# Side-chain swaps in a minibinder against a bacterial DUF1456 domain-containing protein

Target sequence: MKNNDILRRLRYVFDFNDTKMIAIFRHADLSVNREQVSAWLKKDDAEDFVNCNDFTLASFLNGLIVERRGKREGPLPEAEKKINNNIILKKLKIALAFQAEDLLRVLSLAGFRLSKHELSAFFRKADHKHHRQCKDQVIRNFLQGLQQELRPQSHVDQRDSLDAGKPKAYHWPRS

Starting binder sequence: GAQELLEELLDKLIEETEVNGKGLLFYMADDTREQLFEKAREQGISDERAQEMFEEIESIARKKFEN

Here is the predicted structure of the unmutated complex.
Amino acid sequence: MKNNDILRRLRYVFDFNDTKMIAIFRHADLSVNREQVSAWLKKDDAEDFVNCNDFTLASFLNGLIVERRGKREGPLPEAEKKINNNIILKKLKIALAFQAEDLLRVLSLAGFRLSKHELSAFFRKADHKHHRQCKDQVIRNFLQGLQQELRPQSHVDQRDSLDAGKPKAYHWPRS
Amino acid sequence: GAQELLEELLDKLIEETEVNGKGLLFYMADDTREQLFEKAREQGISDERAQEMFEEIESIARKKFEN
């Protein structure tokens, strides 16, 4: 799963416009312009596609924490130069002020089941014996469940009605 | 009891802060506060005592990560 795909899905799930996206990056001390945001949101077959690197996505996620929860004492941590799905899931958990039960509930909306113990393993230090790598499937299902919770059917009813179809079983941009 | 609950939540907050960075400490501390009050009520610990326990947790964590 590309970082661009995650960024596009987050824009849709939270219903951000370009101005808000820029403001979110600014919360993490990353100054970007509308052209950069637009290029990161393109699909990878677009002529003006620009790859979203790990630092850029980590910066956006740190900015999302500030956007949703307000600025706290001290500086935000610097964005990681390398990220993985464990880091992405943890930053989303923090941004949403979710407890473990909230994460499990949202995953279940997408039909994805985890135990509390399996979930907690994603948040251990990488060298801990109970640490588990968070796979793309977990992130996809979390974003799908979050979309169902945060984007009620008003947007889907109008456009999907005209297309006369249900969302495909696994189609990230339309789920 | 209360001391065991305090130590459990403090250890968790410290580990999470080490993983995610000290810049996120107070966001995660707010989440820890919610868990503390919930678990304290389950054990019959008063909200006043739970608030004192949280203040101790936050103070220890702040000191640990400001150096």

All structures and outcomes described here were predicted by a model, and none was verified by measurement.

## G23→V

In the model, G23→V appeared to leave the binder far worse at binding than the starting sequence, which served as the first template, or best design so far. G23, in the binder's second helix, had only grazed target P75, L76 and P77. With valine, no reliable complex was predicted, perhaps because a branched side chain crowded this loop.

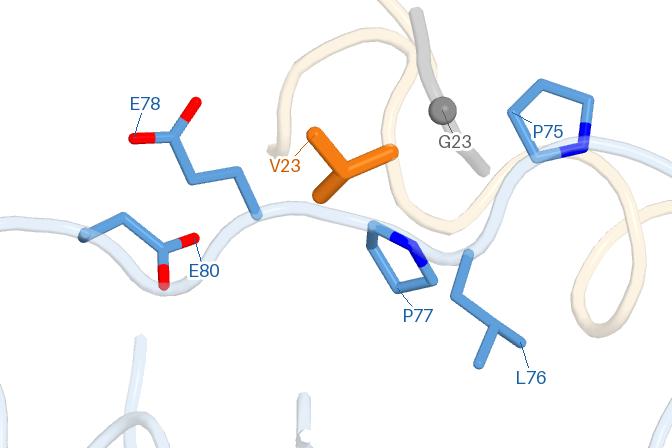
G23→V beside target P75, L76 and P77, with the old residue in gray, the new one in orange and target residues in blue. Here and below, any dashes link polar atoms that lie close in one sampled model; only those that persist from model to model count as bonds in the text.

## D30→N

With D30→N present, the binder's hold was predicted to loosen greatly. D30, also in the second helix, had formed a salt bridge with target R72, whereas the asparagine design could not be placed with confidence. Since the two side chains are similar in size, the lost charge was the likely cause.

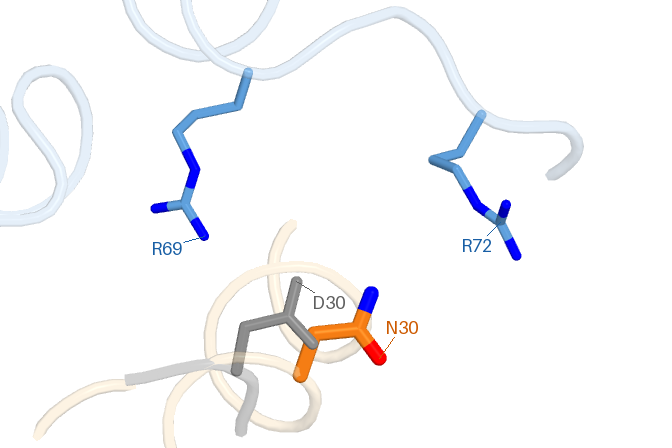
D30→N with target R69 and R72.

## E16→K

The computed effect of E16→K was a large drop in target engagement. E16, in the binder's first helix, had rested against target K90 and formed a salt bridge with it. Lysine presumably turned attraction into repulsion, and no dependable binding mode emerged.

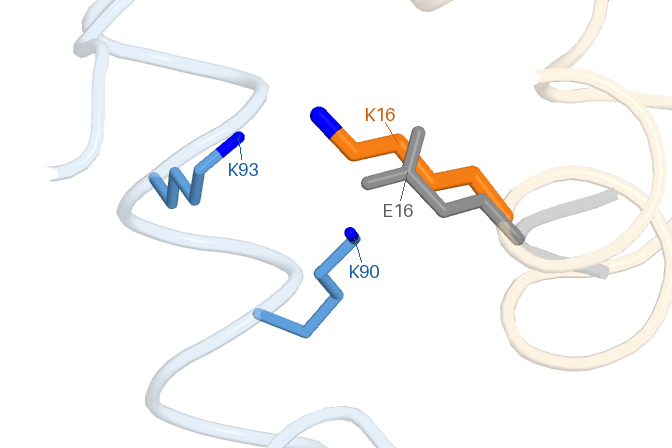
E16→K laid onto the template's pose, near target K90 and K93.

## E15→Q

Carrying E15→Q, the design was expected to bind far more weakly than the template. Binder E15 had made a salt bridge from the first helix to R124 in a target loop. Glutamine offered the same reach without the charge, and the binder's position became uncertain.

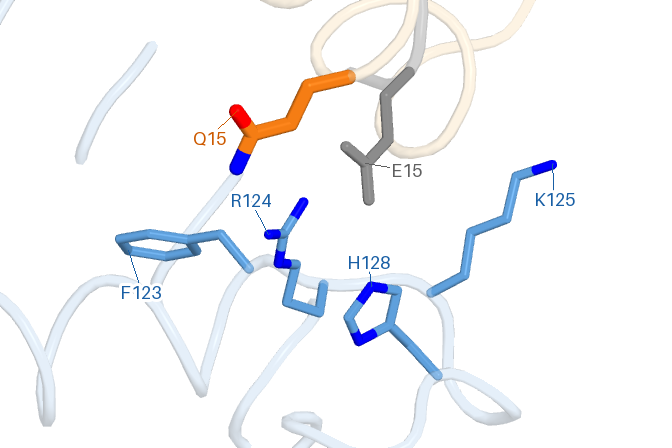
E15→Q laid onto the template's pose, near target F123, R124 and K125.

## E15→D

E15→D left modelled binding about the same, and the template was retained. The shorter aspartate gave up the salt bridge to target R124 and made no consistent contact. Set beside glutamine, this suggested that negative charge near the basic loop mattered more than that particular bridge.

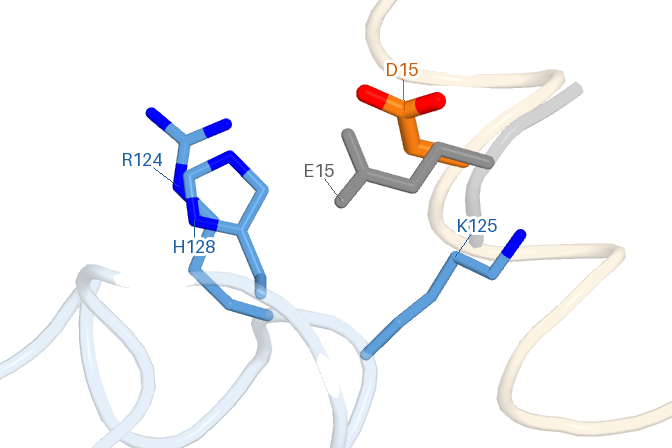
E15→D with target R124, K125 and H128.

## E34→D

Once E34→D was introduced, the predicted hold tightened, and this design became the template. Both glutamate and aspartate at this second-helix position merely brushed target Q99, so the contacts did not explain the gain.

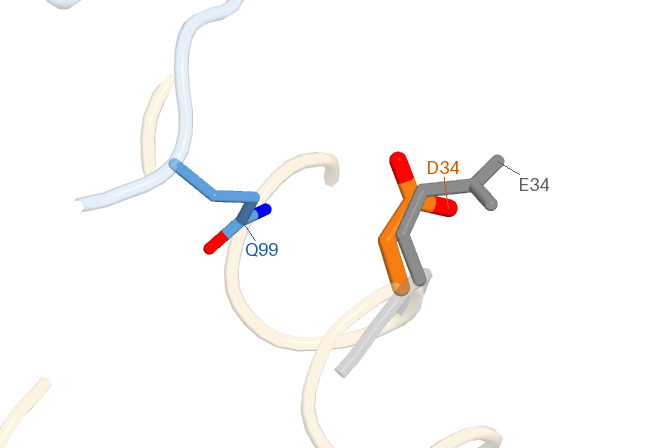
E34→D beside target Q99.

## G23→P

Computed engagement fell with G23→P. Proline packed against target L76 and P77, which glycine had only skimmed. Elsewhere, binder V19 gained packing with target K90, and binder N20 with target I94. However, binder E16 switched its salt bridge from target K90 to K93, and binder E15 lost the packing and hydrogen bond it had made with target K125 in this template. As with valine, added bulk seemed to disturb the binder's seating.

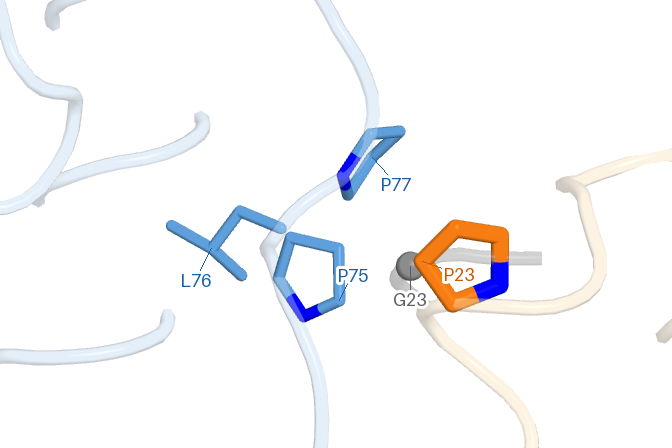
G23→P with target P75, L76 and P77.

## D31→Y

The design bearing D31→Y was predicted to be a much weaker binder. D31, in the second helix, had formed a salt bridge with target R69 and a backbone hydrogen bond to target Q99. Tyrosine yielded no trustworthy complex, which could have reflected the missing charge, the large ring or both.

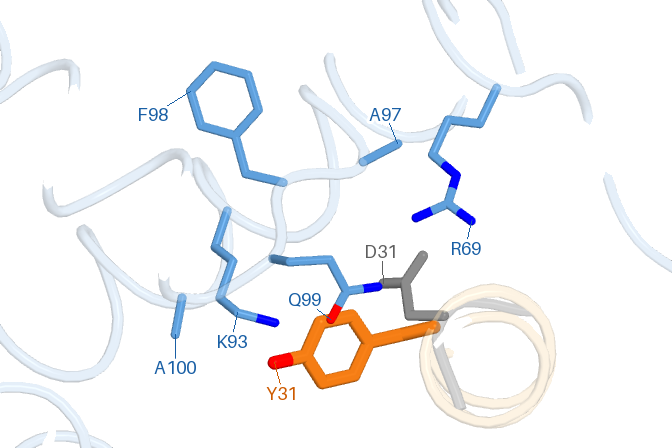
D31→Y laid onto the template's pose, near target R69, A97 and Q99.

## M28→Y

In the model, M28→Y made the binder far poorer at binding. M28 had packed from the second helix onto I94 in a target helix, but the tyrosine design found no clear placement. A rigid ring probably fitted this nonpolar site less readily than flexible methionine.

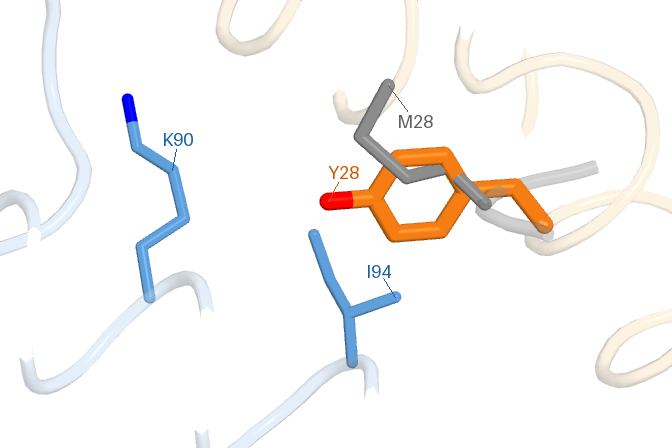
M28→Y with target K90 and I94.

## Q35→E

With Q35→E in place, the binder's grip was predicted to strengthen, and the swap joined E34→D in the template. Binder Q35 had hydrogen-bonded to target Q99 in the starting design but hardly reached it after E34→D, and glutamate made equally little contact. The added negative charge may have suited the basic target surface, although no direct contact accounted for the gain.

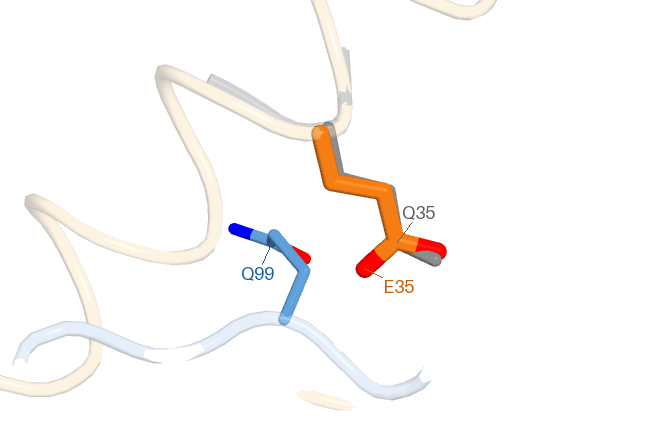
Q35→E beside target Q99.

## L24→E

L24→E sharply reduced computed engagement relative to the new template. L24, in the binder's second helix, had lain against target I65 and P77. Glutamate gave no convincing bound arrangement, plausibly because burying a charge against nonpolar residues is costly.

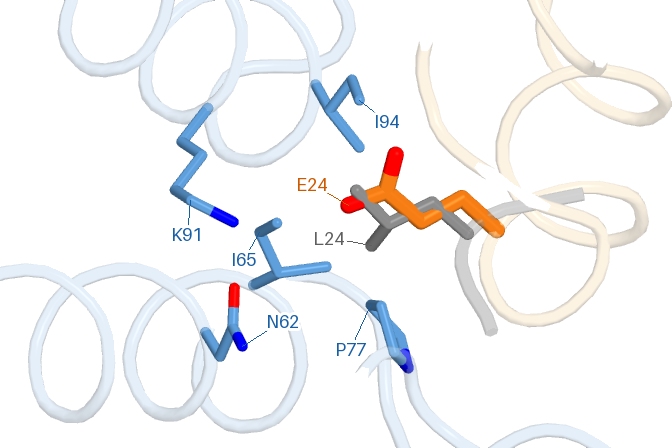
L24→E among target I65, P77, K91 and I94.

## E16→R

Carrying E16→R, the binder was expected to be far weaker than the template. The swap removed the acidic partner of target K90, and the complex could not be modelled reliably. Arginine thus behaved like lysine, pointing to their shared positive charge.

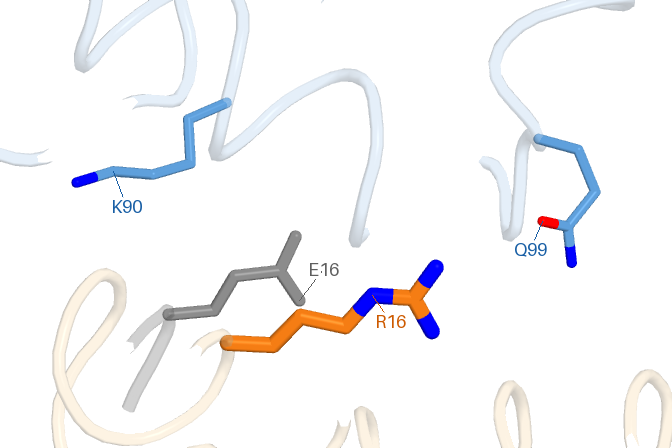
E16→R with target K90 and Q99.

## E18→R

E18→R appeared in the model to leave binding much worse. E18, in the first helix, had packed against target K125 and formed a salt bridge with it, while arginine made no lasting contact. Binder E15 also lost its bridge to target R124 and its hydrogen bond to the K125 backbone, suggesting that the reversed charge unsettled neighbouring contacts along this loop.

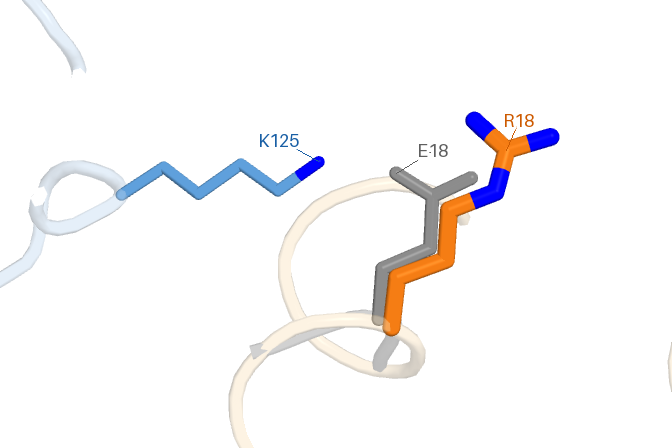
E18→R beside target K125.

## M28→Q

With M28→Q, the predicted hold slackened greatly. Glutamine still packed against target I94, as methionine had, so the contacts alone did not explain the loss. Together with the tyrosine design, it implied a need for a side chain both flexible and nonpolar.

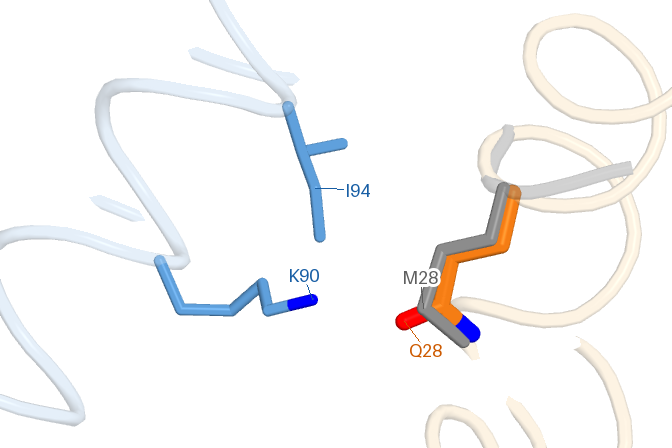
M28→Q with target K90 and I94.

## E15→Q on the E34→D/Q35→E template

The computed effect of E15→Q on this template was reduced engagement. Binder E15 had bridged to target R124, packed against target K125 and hydrogen-bonded to its backbone. Glutamine only grazed those residues and target F123. The penalty was milder than on the starting sequence, but again suggested a preference for an acid.

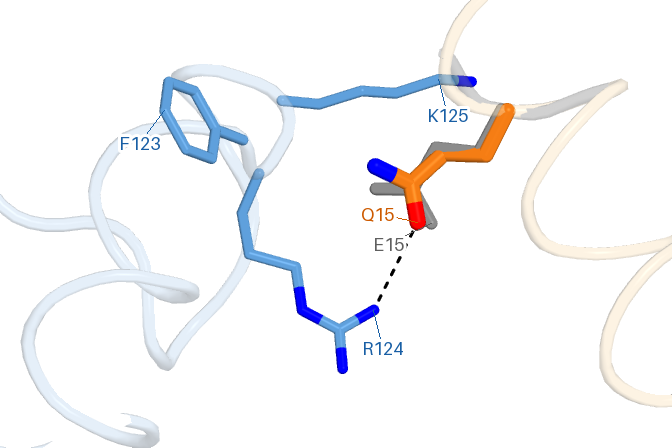
E15→Q with target F123, R124 and K125.

## E16→K on the E34→D/Q35→E template

Bearing E16→K, this design too was predicted to bind far more weakly. The salt bridge to target K90 was no longer possible, and no secure placement was found. The swaps in the binder's second helix evidently did not offset the charge reversal.

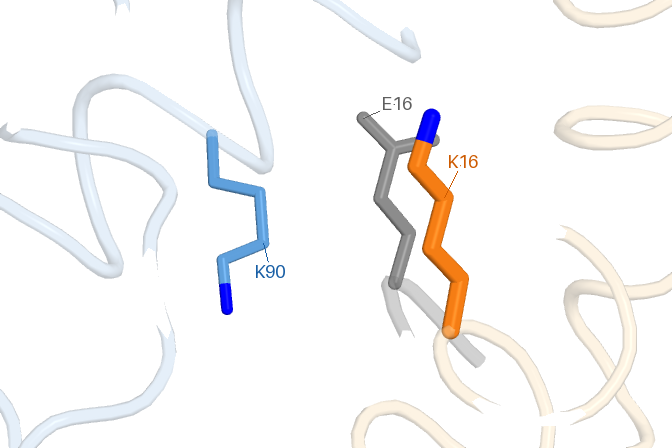
E16→K beside target K90.

## N20→F

In the model, N20→F left the binder better at binding, and it was carried into the template. N20, in the first helix, had packed only against target K90. Phenylalanine kept that contact and reached target I87 and F123 as well. Covering this nonpolar patch probably outweighed the accompanying loss of packing between binder L24 and target I65.

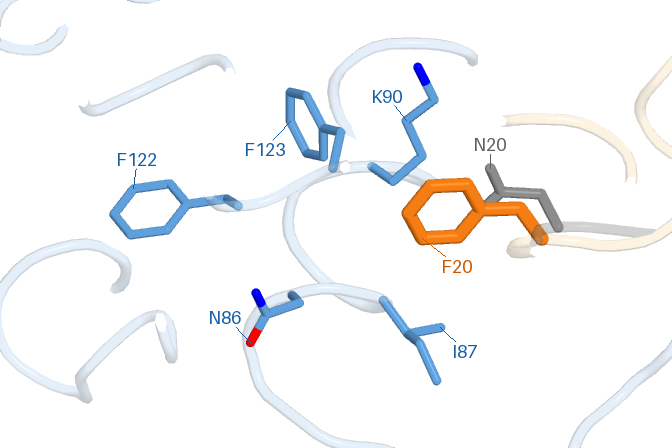
N20→F among target I87, K90 and F123.

## E16→R on the N20→F/E34→D/Q35→E template

With E16→R added, the hold was again predicted to loosen greatly. Arginine packed against target F123 and hydrogen-bonded to its backbone, but it forfeited the salt bridge to target K90 and brought positive charge close to both K90 and R124. Repulsion likely outweighed the new contacts.

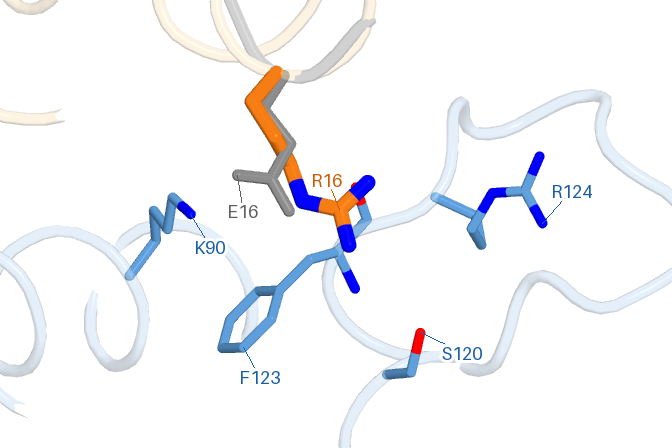
E16→R with target K90, F123 and R124.

## N20→F/E34→D/Q35→E and the target's preferences

The best design overall carried N20→F/E34→D/Q35→E. It was predicted to bind far better than the starting sequence, through a confidently modelled interface.

Final binder sequence: GAQELLEELLDKLIEETEVFGKGLLFYMADDTRDELFEKAREQGISDERAQEMFEEIESIARKKFEN

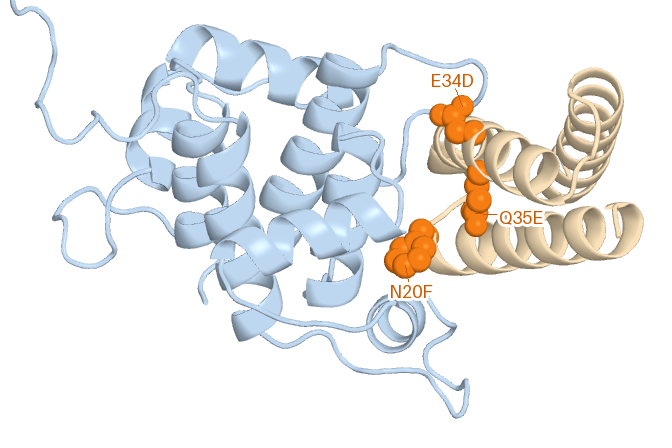
The whole final complex, with the target in pale blue, the binder in pale orange and the side chains of N20→F/E34→D/Q35→E as orange spheres.

The predictions favored a binder that combined nonpolar packing with acids facing the target's basic residues. In the first helix, binder E15, E16 and E18 paired with target R124, K90 and K125, respectively, and aspartate served about equally well at position 15. In the second, binder D30 and D31 paired with target R72 and R69. Binder D34 and E35 were also favored, although their contacts did not reveal why.

For packing, the model preferred phenylalanine at binder position 20 against target I87, K90 and F123, leucine at 24 against target P77 and I94, and methionine at 28 against I94. Binder Y27 lay against target I65, R69, R72 and I94 and hydrogen-bonded to R69 and G70. It was never varied, nor were the contacting binder residues V19, K22, F26 and R62, so their requirements remained untested.

The predictions argued against positive charge at binder positions 16 and 18, neutral replacements for the acids at 15, 30 and 31, a charge at 24, a polar or bulky aromatic side chain at 28, and added bulk at G23 beside the target's P75–P77 loop.